Q: How does a binder cover a greasy helical surface while also accommodating the charged side chains around it? That is the problem at this site on a DUF5405 domain-containing protein.

The target sequence is: MSIHIEINNQYVITSDRYQFILQEKKTATSGKNEGKEWLDVVGYYPTIPKLISGLVLHDLLTSDLTGFAALEARIERMGKQCLDAFK

The starting minibinder, our first baseline, is: NSREEVIRNLVFFIMLMIEGLLIEGVISEEEAREYRRRVERLARSRDKRRAIRELYRIFIRLIEEEIEAEGHASPEEEMLAEILREAIRELQ

A: It needs to match both shape and charge. Every structure and outcome here comes from computation, not from measurement.

Q: What happens with binder mutations E24D, E66K, E70G and E77Q?

A: Predicted binding is reduced. In the baseline, binder E24 and E66 meet target T47, while E66, E70 and E77 surround target K50, with E77 forming a salt bridge. The variant cannot be placed reliably, but removing acids and adding a lysine beside K50 plausibly spoils the charge match.

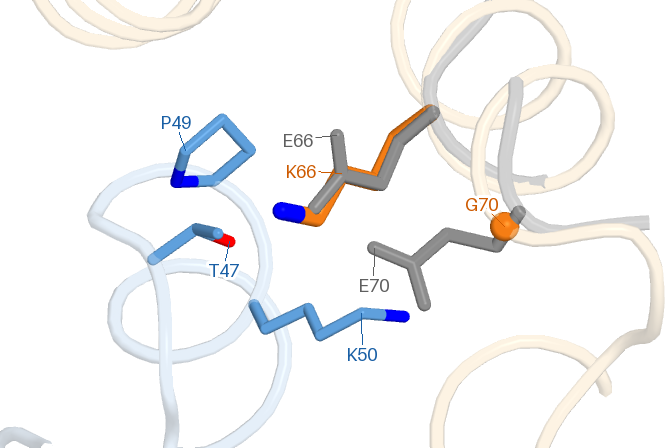
E66K and E70G are overlaid on the baseline pose, with old side chains gray, new ones orange, and target T47, P49 and K50 blue. Throughout, dashed lines are the polar contacts of just the one model drawn; the text counts only contacts that most of the models share.

Q: What about N9L, G20Y, L21Y and E66Y?

A: Computed binding goes down. Binder N9 normally hydrogen-bonds to the backbone of target E76, and G20, L21 and E66 lie near target P49. Tyrosines might crowd that area, though the new geometry is uncertain and no mutation is isolated.

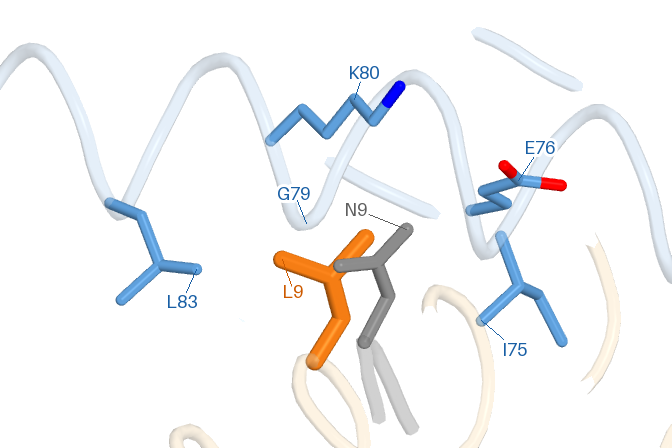
N9L is shown with target I75, E76 and G79.

Q: And M17L, E66M, M79E and L80M?

A: This variant is expected to be a weaker binder. Originally, binder M17 rests against target P49 and I52, M79 against L57 and L61, and L80 against S53 and V56. Methionine cannot reproduce binder E66's hydrogen bond to target T47, which may contribute, but the new contacts are unresolved.

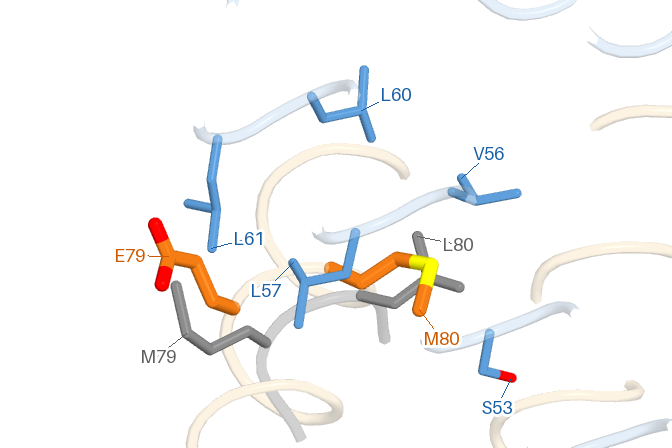
L80M and M79E appear beside target S53, V56, L57 and L61.

Q: How do N1H, E5N, F13G and M79Y fare?

A: Predicted binding is essentially unchanged, so the baseline stays. Glycine removes the ring that binder F13 sets against target V56, M78, G79 and C82. Removing the charge of binder E5 near target E76 might compensate, but without a dependable pose, the contacts do not explain this tolerance.

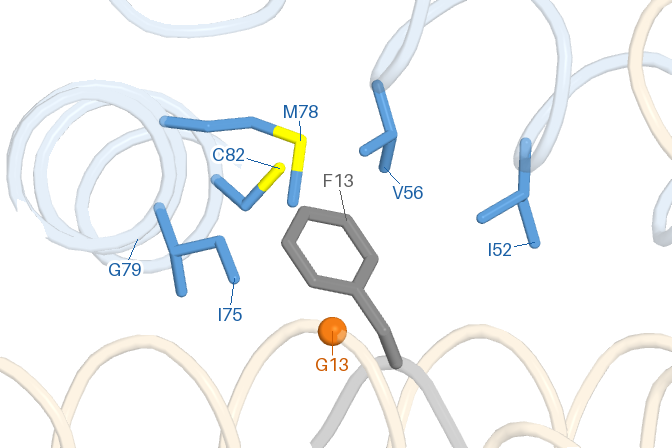
F13G is shown among target V56, M78, G79 and C82.

Q: What do S2R and I23E do?

A: Predicted binding is improved, and this becomes the baseline. Both sit in binder helix 1, where R2 grazes target E72 and E76 and E23 brushes target I48. A positive charge near those acids may help, although the contacts are faint and neither mutation can take sole credit.

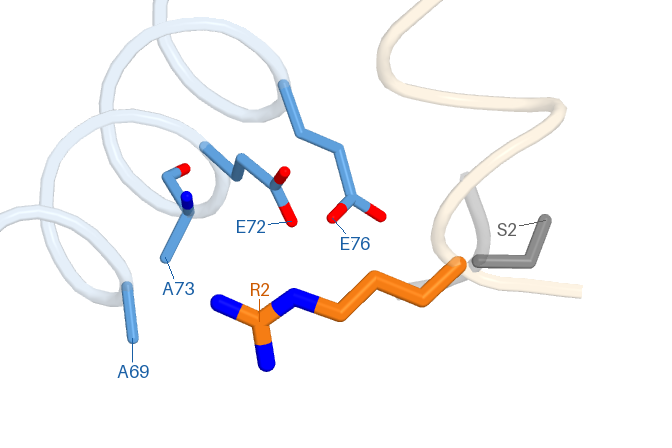
S2R appears near target E72 and E76.

Q: What follows from F13L with E77P?

A: The calculation disfavors the pair. Leucine offers less surface than binder F13 to the patch around target M78. Proline removes the acid that pairs with target K50 and may distort binder helix 4. With the variant's placement uncertain, the cause stays open.

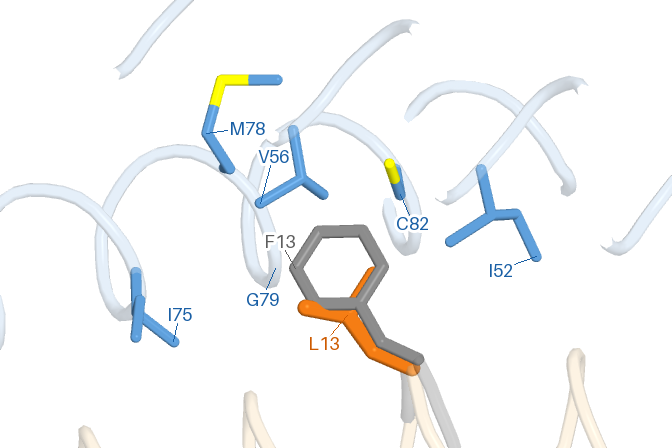
F13L is shown with target I52, V56, M78 and C82.

Q: And L16D alone?

A: Computed binding drops sharply. Binder L16, in helix 1, lies against target I52. No reliable pose emerges, but burying a carboxylate on that nonpolar surface would probably cost its hydration with little in return.

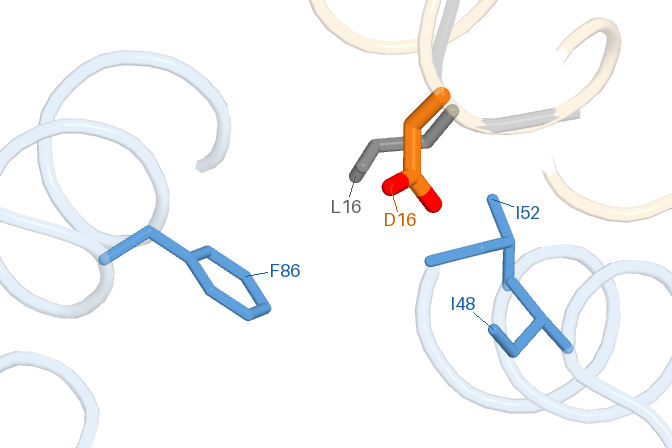
L16D is overlaid on the baseline pose near target I48, I52 and F86.

Q: What about E77D?

A: It is predicted to be damaging. Binder E77 forms a salt bridge with target K50, and aspartate keeps the charge but is one methylene shorter. Reach therefore seems to matter, though the new arrangement is uncertain.

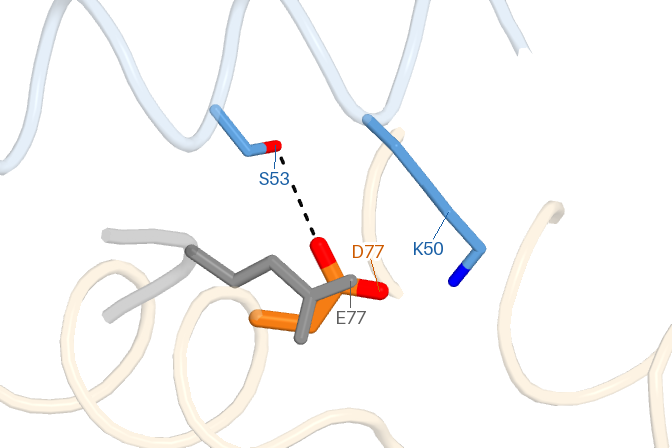
E77D appears beside target K50 and S53.

Q: How do E5Y, F59I, P75W and E76N turn out?

A: This variant is expected to be a much weaker binder. In the baseline, binder E76 hydrogen-bonds to target Y45 and lies against G54 and L57, while binder P75 skims L57. Shortening one and enlarging the other could unsettle helix 4, but the pose is unclear, and the mutations near target E76 and I52 may contribute.

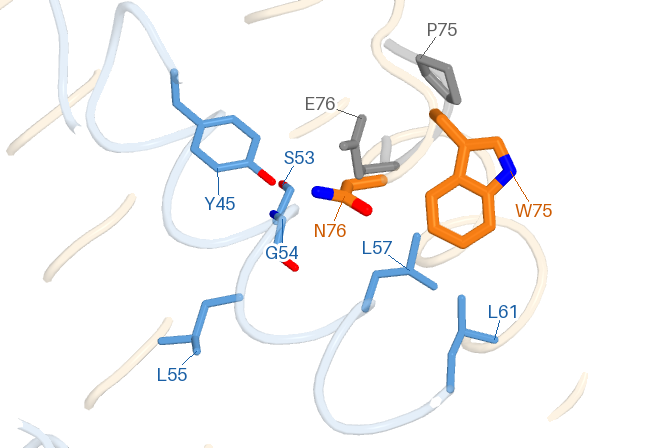
E76N and P75W are overlaid on the baseline pose near target Y45, G54 and L57.

Q: What does E19Q do?

A: Predicted binding is reduced. Binder E19, in helix 1, has no persistent target contact, and the variant has no trustworthy placement, so contacts offer no explanation.

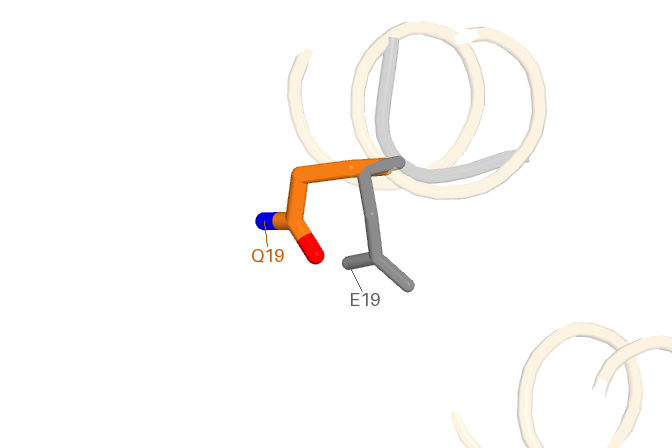
E19Q is shown with no target residue close enough to draw.

Q: And N9A, F59W, E68R and M79E?

A: Computed binding goes up, and all four join the baseline. In binder helix 3, F59 only grazes target I52, whereas W59 settles against V56, perhaps filling space better. Binder A9 gives up a hydrogen bond but stays against target I75 and E76, E79 still meets target L57 and L61, and R68 makes no lasting contact. Elsewhere, binder R2 gains a salt bridge to target E76, and binder Y56 leaves target L71. The credit belongs to the group.

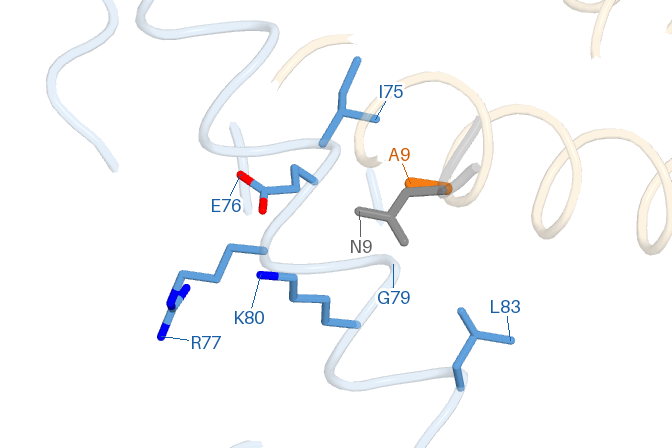
N9A is shown with target I75, E76 and G79.

Q: What happens with F13Y?

A: The calculation disfavors it. The ring keeps most of its neighbors and adds a hydrogen bond to the backbone of target G79, but loses target C82. Binder R2 and R3 lose their salt bridges, and A9 leaves target I75. Accommodating the hydroxyl may shift helix 1 at a cost the new bond cannot repay.

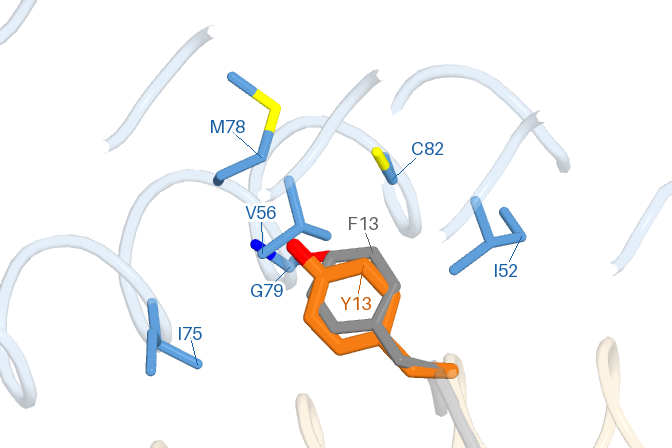
F13Y appears among target V56, M78, G79 and C82.

Q: How about E5A?

A: It is predicted to be tolerated, with little change, and is not kept. Alanine still touches target E76 and removes a like-charge pairing, but loses target K80. Elsewhere, binder L16 gains target F86 and binder R3 loses its salt bridge. These effects may cancel.

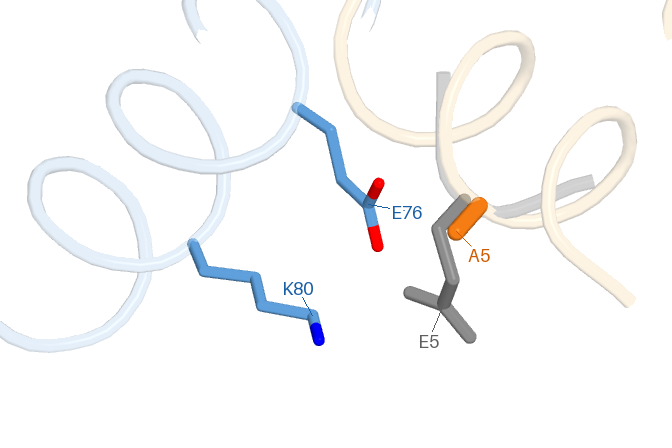
E5A is shown beside target E76 and K80.

Q: And L10M with L80V?

A: Computed binding goes down. Binder M10 only brushes target I75, where leucine sits snugly, while V80 keeps target S53 and V56 and adds L57. Binder F13, Y56 and I83 lose target V56, I75 and L60, respectively, suggesting a looser hydrophobic fit overall.

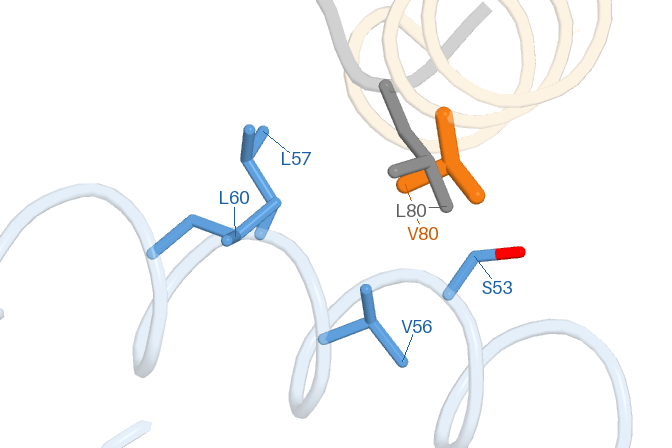
L80V appears with target S53, V56, L57 and L60.

Q: What does R3E do?

A: Predicted binding is about the same, and the baseline stands. The reversal removes binder R3's salt bridge to target E72, and binder L10 leaves target I75. That bridge, near the end of helix 1, apparently contributes little.

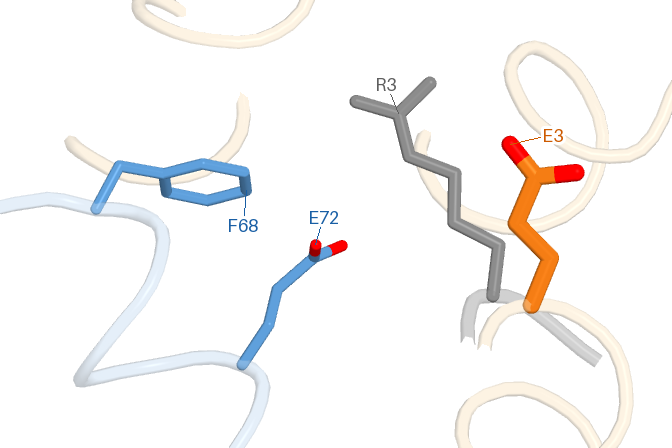
R3E is shown near target F68 and E72.

Q: And I52R?

A: Predicted binding is greatly improved, making this the baseline. From binder helix 3, isoleucine scarcely reaches target E72, whereas arginine forms a salt bridge with it. Binder Y56 also gains a hydrogen bond to that acid, and L16 meets target F86, while binder R3 loses its bridge and L10 leaves target I75. The arginine and tyrosine together probably hold target E72 better than R3 does.

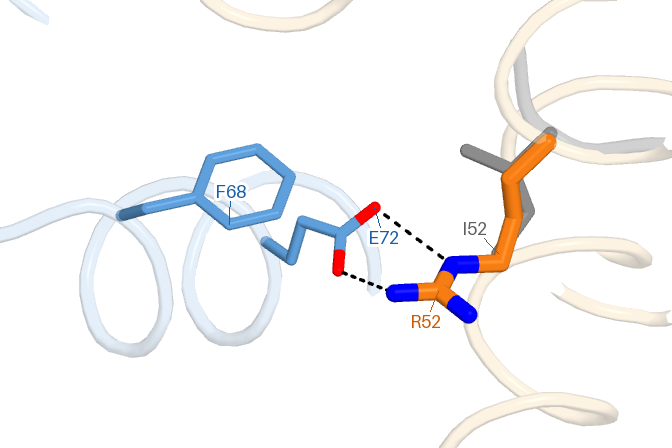
I52R is shown near target F68 and E72.

Q: Which design comes out best overall?

A: The one carrying S2R, N9A, I23E, I52R, F59W, E68R and M79E. It is expected to be a much stronger binder than the start, and its interface is confidently modelled.

Its sequence is: NRREEVIRALVFFIMLMIEGLLEEGVISEEEAREYRRRVERLARSRDKRRARRELYRIWIRLIEEEIRAEGHASPEEEELAEILREAIRELQ

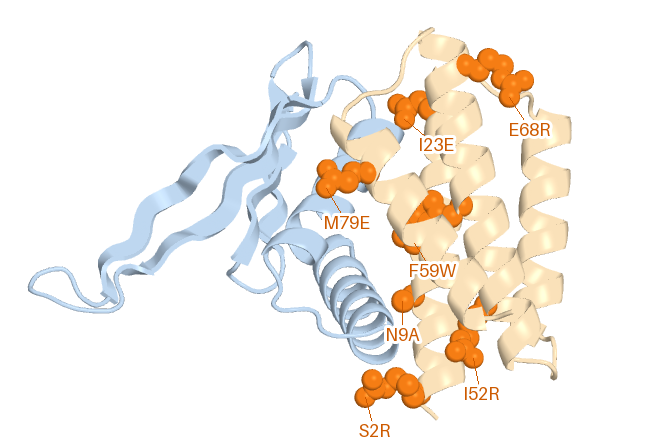
The whole final complex shows the target in pale blue and the binder in pale orange, with mutated side chains as orange spheres.

Q: So what does this target want from a binder?

A: The predictions favor a nonpolar center with well-placed charges around it. Single mutations make the clearest case for binder arginine at 52 facing target E72, a hydrophobic side chain at 16 against target I52, and glutamate at 77 reaching target K50. At binder position 13, phenylalanine is favored over tyrosine, although glycine is tolerated in one combination.

Grouped mutations give more tentative support to binder R2 near target E76, a small residue at 9, W59 against target V56, and E66 beside target T47 and K50. Binder positions 3 and 5 appear more forgiving. The calculations argue against putting an acid at binder position 16, shortening the acid at 77 or loosening the hydrophobic fit, and, for reasons the contacts do not reveal, against replacing binder E19 with glutamine.